Side-chain preferences of a minibinder against a Streptomycetaceae helix-turn-helix protein

The starting design is a 79-residue minibinder that rests a strand and two helices against its target, a helix-turn-helix domain containing protein from Streptomycetaceae.

Target sequence: MSGRADPIVAEADPGTLQHSGTATSAAAVWGVRQPLGSNAHGRVLRCPGLVDNARVMESDDVLARVSELRAAGSGPKQIARALGLRPAQASALLRQVAECRTEGVAPADRPVVGCWVNAGWSAGLGLAAVPAWAEADPPPASGRGYPHAADDTATSGFAQVLVARQERASRLTVCGFLVDVYCLGVKNTVEPEVIGAGSLLAYLRRYYSAFDQPPLSIELDQARTIVHGAVEYARSLGFTPAPGFADTAPYLGSVRGDEPAIVFGREGKPFYASGPYDDARNIVRTLEQSCGPDGFHYTVAMGQL

Starting design: MKIIPSKAFRELMVKEGIEIPEGVITSDPDMTKKDAVNVVLSAILAMIFAEKDEEKRKKLYKLFKVLQPDPELIEIIEE

In silico complex, binder last:
């Protein structure tokens, strides 16, 4: 599999910013939480039985044992005998196991359908800051202006990442990460959502509709390096990821350590650009403590400090 | 250094019903007008991610697309 990120060519509908897709509006697709420090539990589609904590805590061990015996080839009578259950109980539990089959696989172990990032996500990082696969990242089309058009979308400092995992032949789970590669790491997320496999292209067009260039297709390990690397960079500055990261991170899984590291920051230096929902005073104070007053740059709205 | 919206940008934001600050202050003395536009674009993208109202989100997308090619919507005041 090539380590080069390939742009996905989407024939976007130019008429509106977004149209209602299958079962999802743009708002529902983005289940976006407030900026840092906000914790709104978005819509998370969970497979039944992945963790059935509050509802059937006493039966979790029994269900796991039924699943193990079924995987070993035991039938209902054998399972009932092995666990001291009535045949009807064993049959009911076997039905429950079959319904929870998708939940028996951790999100990180489900097949990857694809990973994507906006074109030009790395342009504001220093030239030596990115791995070779990111150096081939084409500059975003400016449509106008000078050949330095790589700044048009990428110097916003965001890597907008999407991950899709296979749930079933016809169903995917998608989730997204808004990554501040200059300072804050994961600033926001799009909660995991199950969509029809045939809806993926329309979803991609809507998710990346702010960008003139189609998204780049990247490998899972490349997505992991961007997202987890930025989280660790932000942590070194004193910041934690947005609360929604707890729900989306399992769909990436852990960094394997095979990919070369990214050097984050705007040209190697922390650069904070205030958003409308930030506690900018607290953020700047944190940076002063971690970096010293000359160790970072900021741009904040008048009155936010 | 101060970065303020141009008259054209203020008029657009009023027309779209989007509240904006009077300007921003940057600690980076080397910031260009193009850099200032990119900072504004990052703030709009963060707003798009946070906005749940479909109609407001559409306005933010429109704003993002208008600003992307037009650095003249931002003025830099050096101090």
């Amino acid at each position: 599999m090539s380590g080069r990120a390939d742009p996905i060519v989407a024939e976007a509908d130019p008429g509106t910013l977004q149209h209602s897709g299958t079962a999802t509006s743009a708002a529902a697709v983005w289940g976006v939480r407030q900026p840092l420090g906000s914790n709104a539990h978005g819509r998370v589609l969970r497979c039944p039985g992945l963790v059935d904590n509050a509802r059937v805590m006493e039966s979790d061990d029994v269900l796991a044992r039924v699943s193990e015996l079924r995987a070993a080839g035991s039938g209902p009578k054998q399972i009932a005998r092995a666990l001291g259950l009535r045949p009807a109980q064993a049959s009911a539990l076997l039905r429950q196991v079959a319904e929870c089959r998708t939940e028996g696989v951790a999100p990180a172990d489900r097949p990857v359908v694809g990973c994507w990032v906006n074109a030009g996500w790395s342009a504001g990082l220093g030239l030596a800051a990115v791995p070779a696969w990111a150096e081939a990242d084409p500059p975003p089309a400016s449509g106008r202006g000078y050949p330095h058009a790589a700044d048009d979308t990428a110097t916003s400092g965001f890597a907008q990442v999407l991950v899709a995992r296979q749930e079933r032949a016809s169903r995917l789970t998608v989730c997204g990460f808004l990554v501040d590669v200059y300072c804050l790491g994961v600033k926001n997320t799009v909660e995991p959502e199950v969509i029809g496999a045939g809806s993926l292209l329309a979803y991609l067009r809507r998710y990346y509709s702010a960008f003139d260039q189609p998204p780049l297709s990247i490998e899972l390990d490349q997505a992991r390096t961007i997202v987890h690397g930025a989280v660790e960079y932000a942590r070194s500055l004193g910041f934690t990821p947005a609360p929604g990261f707890a729900d989306t991170a399992p769909y990436l899984g852990s960094v394997r350590g095979d990919e070369p590291a990214i050097v984050f920051g705007r040209e190697g230096k922390p650069f904070y650009a205030s958003g409308p929902y930030d506690d900018a005073r607290n953020i700047v104070r944190t940076l002063e403590q971690s970096c010293g007053p000359d160790g970072f740059h900021y741009t904040v709205a008048m009155g936010q400090l | 250094m101060k970065i303020i919206p141009s008259k054209a940008f203020r008029e657009l934001m009023v027309k779209e019903g989007i509240e904006i600050p009077e300007g921003v202050i940057t600690s980076d003395p080397d910031m260009t007008k193009k850099d200032a536009v990119n900072v504004v674009l990052s703030a709009i993208l963060a707003m798009i991610f946070a906005e749940k109202d479909e109609e407001k989100r559409k306005k933010l997308y429109k704003l993002f697309k208008v600003l992307q090619p037009d650095p003249e919507l931002i003025e830099i005041i050096e101090e």

Binder residues 23 to 27 pair, backbone to backbone, with target residues Y298 to M302. The binder's second helix covers a largely hydrophobic surface including target F158, L178 and F271, while its third lies against target S209 and A210. All structures, and whether each edit helps or harms binding, are computed predictions untested by experiment.

The first candidate changes S to N at position 27, where serine hydrogen-bonds to target H297 and the Y298 backbone. The modelled interface improves, making this the current lead. In a shifted pose, asparagine keeps the bonds to target Y298 and adds one to the F296 backbone, so its longer reach may help in this setting.

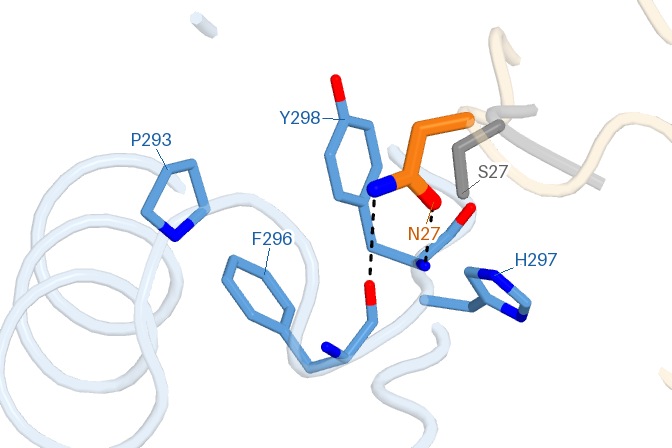
S to N at position 27, with the old side chain in gray, the new in orange, and target F296, H297 and Y298 in blue. Throughout, dashed lines are the polar contacts of just the one model drawn; the text goes by what most predictions agree on, which may be fewer bonds.

The next edit is K to I at position 52, a loop site without lasting target contact. It is predicted to diminish binding and is dropped. Isoleucine finds no partner either, and although the pose moves, the contacts do not explain the loss.

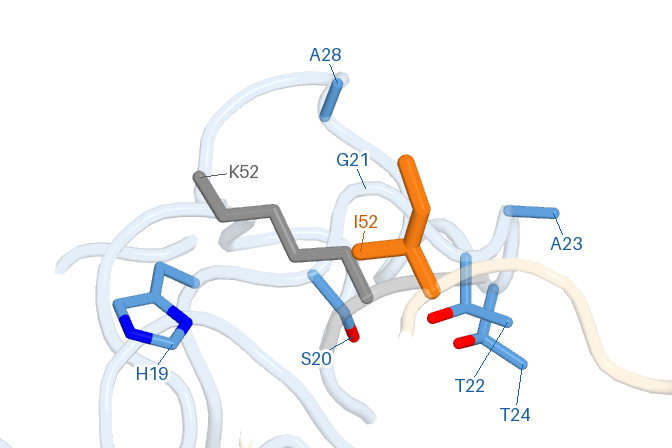
K to I at position 52, with target H19 to T24.

In the pairing strand, V to F at position 24 replaces a valine lying against target T299, V300 and A301. Predicted binding rises, and the edit is kept. Phenylalanine has the same neighbours but may cover them more fully. As the pose adjusts, binder I25 trades packing against target V300 for M302, and binder T26 regains a hydrogen bond to target T299.

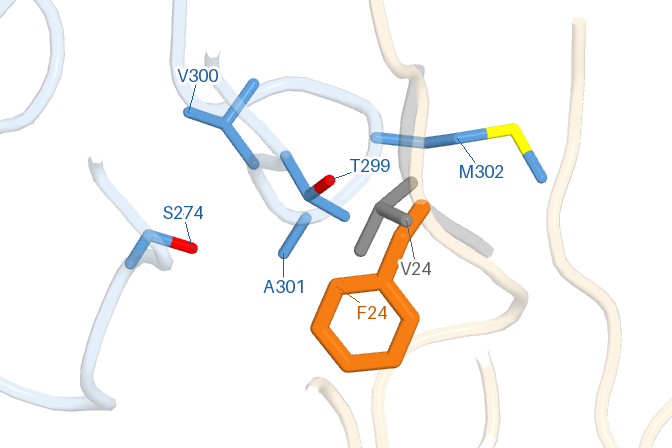
V to F at position 24, beside target T299, V300 and A301.

P to A at position 71 alters a loop residue with no regular partner on the target. The modelled interface is about as good as before, so the current lead stands. The binder shifts, bringing alanine against target Y146 and binder P21 against target V29 and W30, while binder K65 loses a hydrogen bond. New contacts evidently need not bring a net gain.

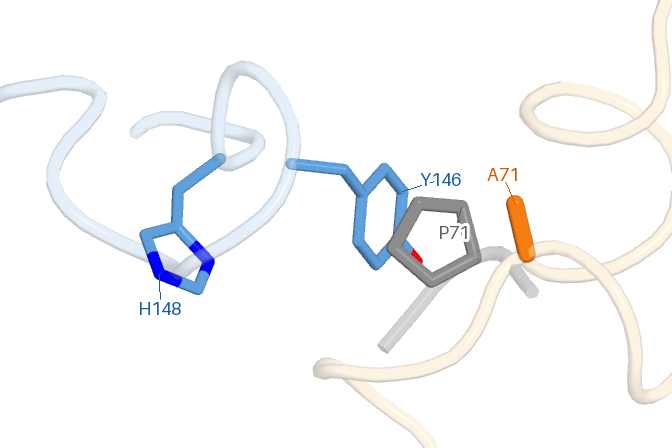
P to A at position 71, with target Y146 and H148.

Another candidate carries P to D at position 21, where the loop proline touches target A301. This edit is predicted to boost binding and joins the current lead. Aspartate still meets target A301, and binder F64 now reaches target F211. No salt bridge appears at the edited site, so the benefit may come from a polar residue or a freer backbone suiting the loop.

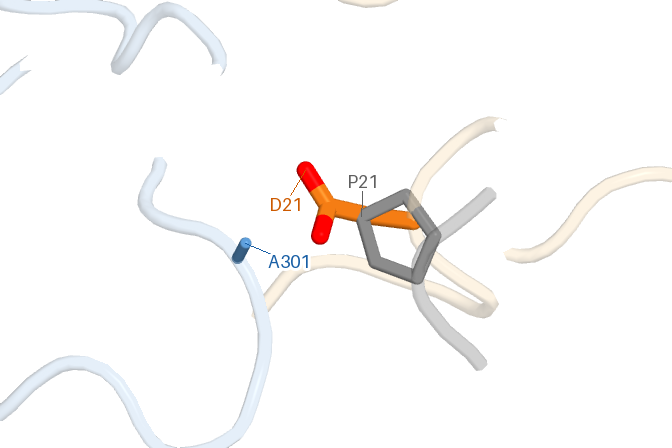
P to D at position 21, next to target A301.

In the second helix, K to Y at position 34 replaces a lysine that hydrogen-bonds to the backbone of target D151. The modelled interface deteriorates, and lysine stays. Tyrosine only grazes that residue in the altered pose. A flexible, positive side chain probably suits this acidic target loop better than a ring does.

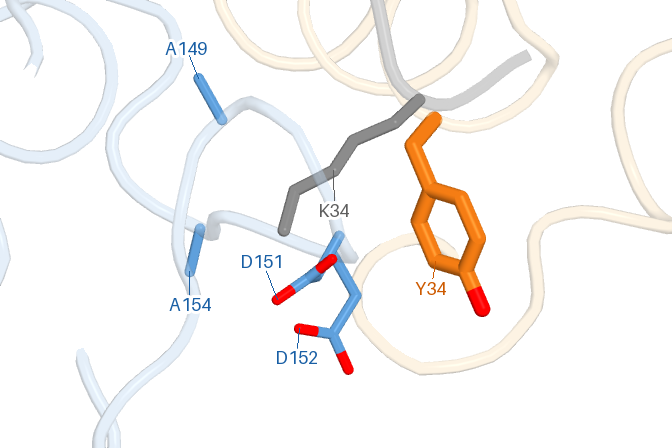
K to Y at position 34, near target D151 and D152.

V to I at position 39 enlarges a side chain nestled among target F271, A273 and T299. Predicted binding falls, and the edit is discarded. Isoleucine keeps target F271 and T299 but loses A273, and binder K34, L45 and F64 also give up contacts. The extra methyl group may be nudging the helix out of place.

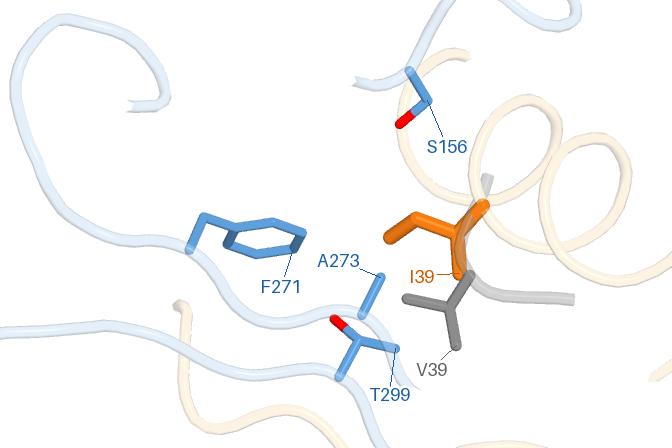
V to I at position 39, among target F271, A273 and T299.

E to W at position 51 concerns a loop glutamate that makes no consistent contact with the target. The modelled interface deteriorates sharply, so glutamate is retained. Tryptophan gains no stable partner, while the binder moves, separating its V39 from target A273 and its L45 from target F158. The bulky ring may disturb the seating of the second helix indirectly.

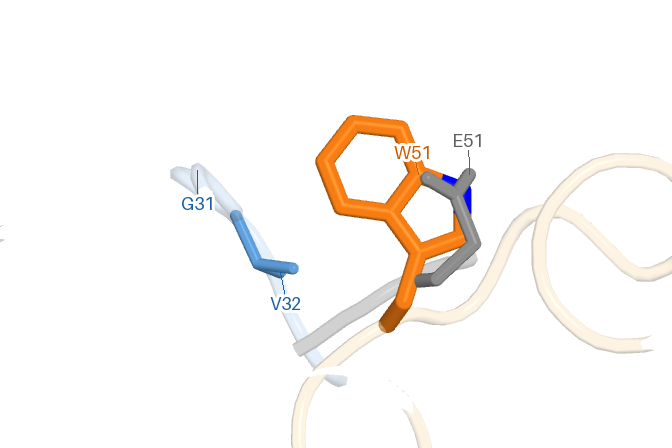
E to W at position 51, with the old binder overlaid on the new pose and target G31 and V32 shown.

In the first strand, P to K at position 5 changes another residue without a settled target contact. Predicted binding is essentially unchanged, and the edit is not adopted. Lysine also stays unengaged, and the contacts gained and lost elsewhere as the pose moves may cancel out.

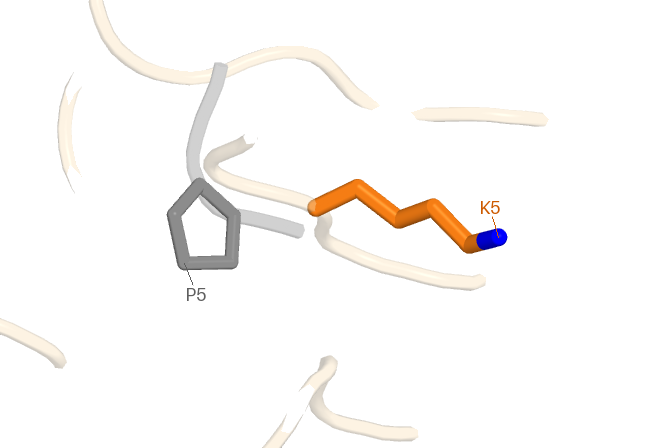
P to K at position 5, with the old binder overlaid on the new pose and no target residue near enough to draw.

In the third helix, Y to I at position 61 replaces a ring resting on target S209 and A210. The modelled interface improves, and this candidate becomes the current lead. Isoleucine holds the same contacts, while binder F49 adds target F177 and T189, and binder L45 moves from target L178 to F211. The smaller side chain may let the neighbouring helix settle more snugly.

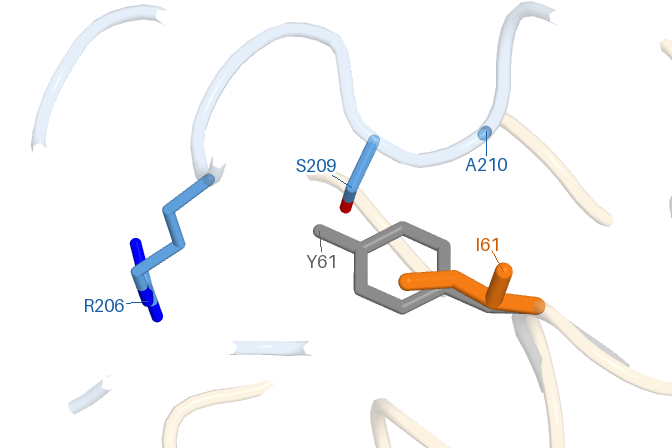
Y to I at position 61, with target R206, S209 and A210.

M to F at position 31 exchanges a loop methionine that leans on target F271. The edit is predicted to diminish binding and is set aside. Phenylalanine touches both F271 and T299 on the target, but the pose changes, parting binder S42 from target S156 and binder Q68 from target D152. Methionine's flexibility may allow a fit that a rigid ring cannot reproduce.

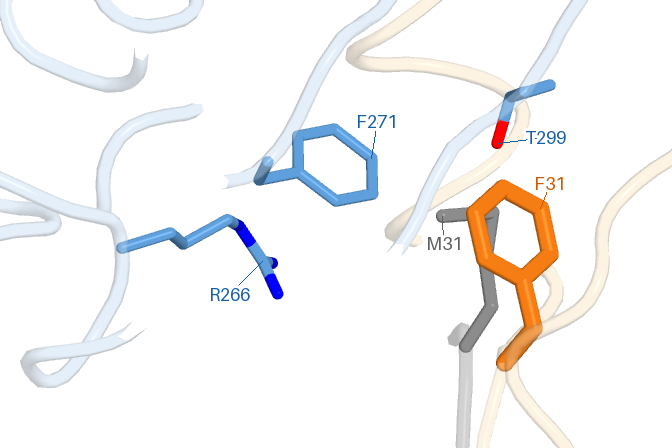
M to F at position 31, near target R266, F271 and T299.

I to L at position 25 affects a strand residue that shares a backbone hydrogen bond with target V300 and lies against V300 and M302. The modelled interface holds level, and isoleucine remains. Leucine preserves the bond and packs instead against target M302 and L305, apparently an even trade of hydrophobic contact.

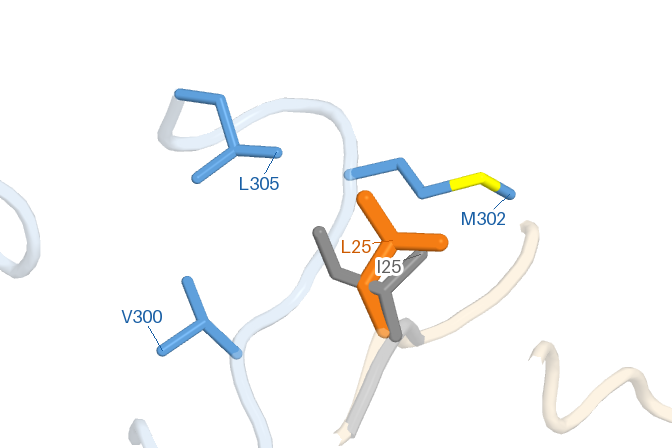
I to L at position 25, beside target V300, M302 and L305.

V to M at position 39 revisits the valine seated against target F271, A273 and T299. Binding is predicted to weaken, leaving the current lead in place. Like isoleucine, methionine shifts the pose and loses target A273, which suggests limited room even for a flexible side chain.

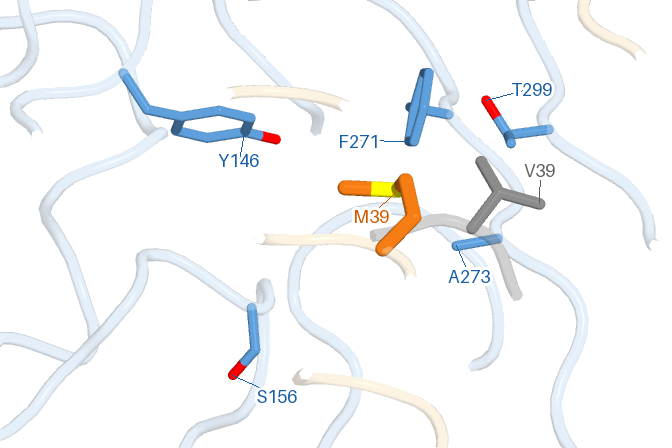
V to M at position 39, among target F271, A273 and T299.

L to K at position 41 replaces a leucine that only brushes target A154. Predicted binding stays about the same, so leucine is kept. Lysine hydrogen-bonds to the backbone of target A154, but such a bond may do little more than repay the cost of displacing water.

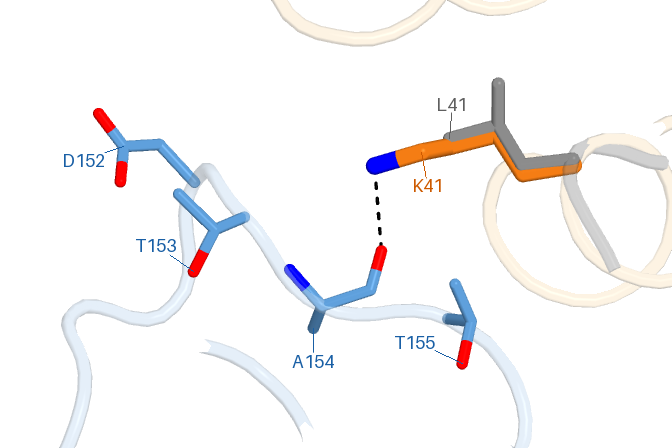
L to K at position 41, alongside target D152 to T155.

D to V at position 21 puts a hydrophobic residue where aspartate touches target A301. The modelled interface deteriorates, and aspartate is retained. Valine makes the same contact, while binder Q68 loses its hold on target D152. Aspartate thus outranks both proline and valine, hinting at a preference for polarity that the local contacts do not explain.

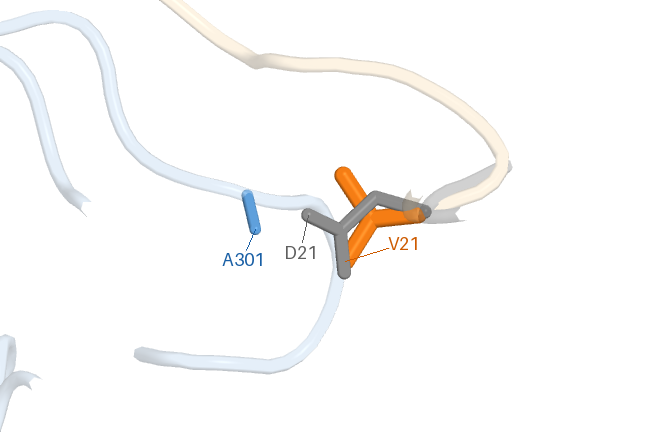
D to V at position 21, next to target A301.

N to S at position 27 restores the starting residue where asparagine lies against target H297 and bonds to the Y298 backbone. There is no appreciable change in predicted binding, and asparagine stays. Serine recovers its hydrogen bonds to target H297. Asparagine no longer bonds to target F296 in the current lead, which may be why its earlier advantage has faded.

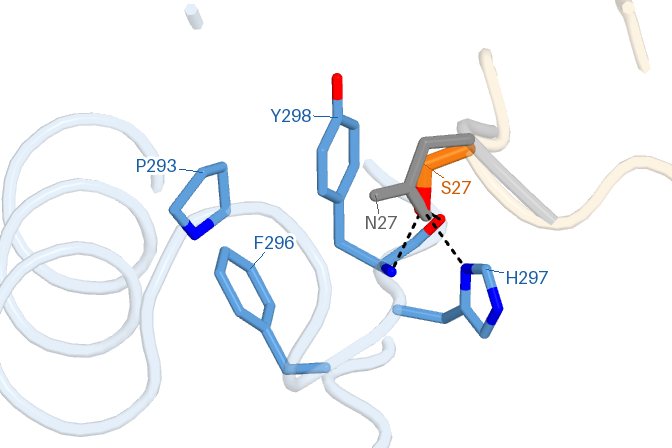
N to S at position 27, with target F296, H297 and Y298.

The best design of the series combines P to D at position 21, V to F at position 24, S to N at position 27 and Y to I at position 61. Its interface is modelled with confidence, and it is predicted to bind far better than the start.

Final design: MKIIPSKAFRELMVKEGIEIDEGFITNDPDMTKKDAVNVVLSAILAMIFAEKDEEKRKKLIKLFKVLQPDPELIEIIEE

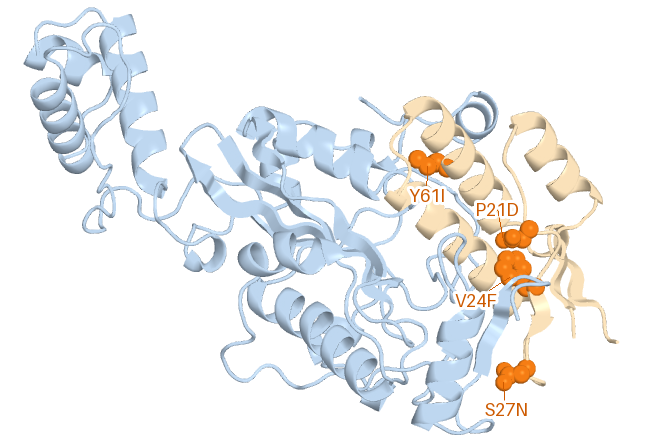
The whole final complex, with the target in pale blue, the binder in pale orange and side chains that differ from the start as orange spheres.

The predictions favor a binder that pairs residues 23 to 27 with target Y298 to M302, using phenylalanine at 24, isoleucine or leucine at 25, and a small hydrogen-bonding residue at 27. Aspartate is preferred at 21 and flexible methionine at 31. The helices supply hydrophobic packing through a compact valine at 39, leucine at 45, phenylalanine at 49 against target L178, V190 and Y207, and isoleucine at 61 and phenylalanine at 64 over target A210. Binder D28, E54 and K65 complement the charges of target R266, R206 and D212, respectively. The predictions disfavor larger side chains at 39, the aromatic replacements tried at 31 and 34, and hydrophobic substitutes for the charged loop residues at 21, 51 and 52, even where those residues make little or no direct contact.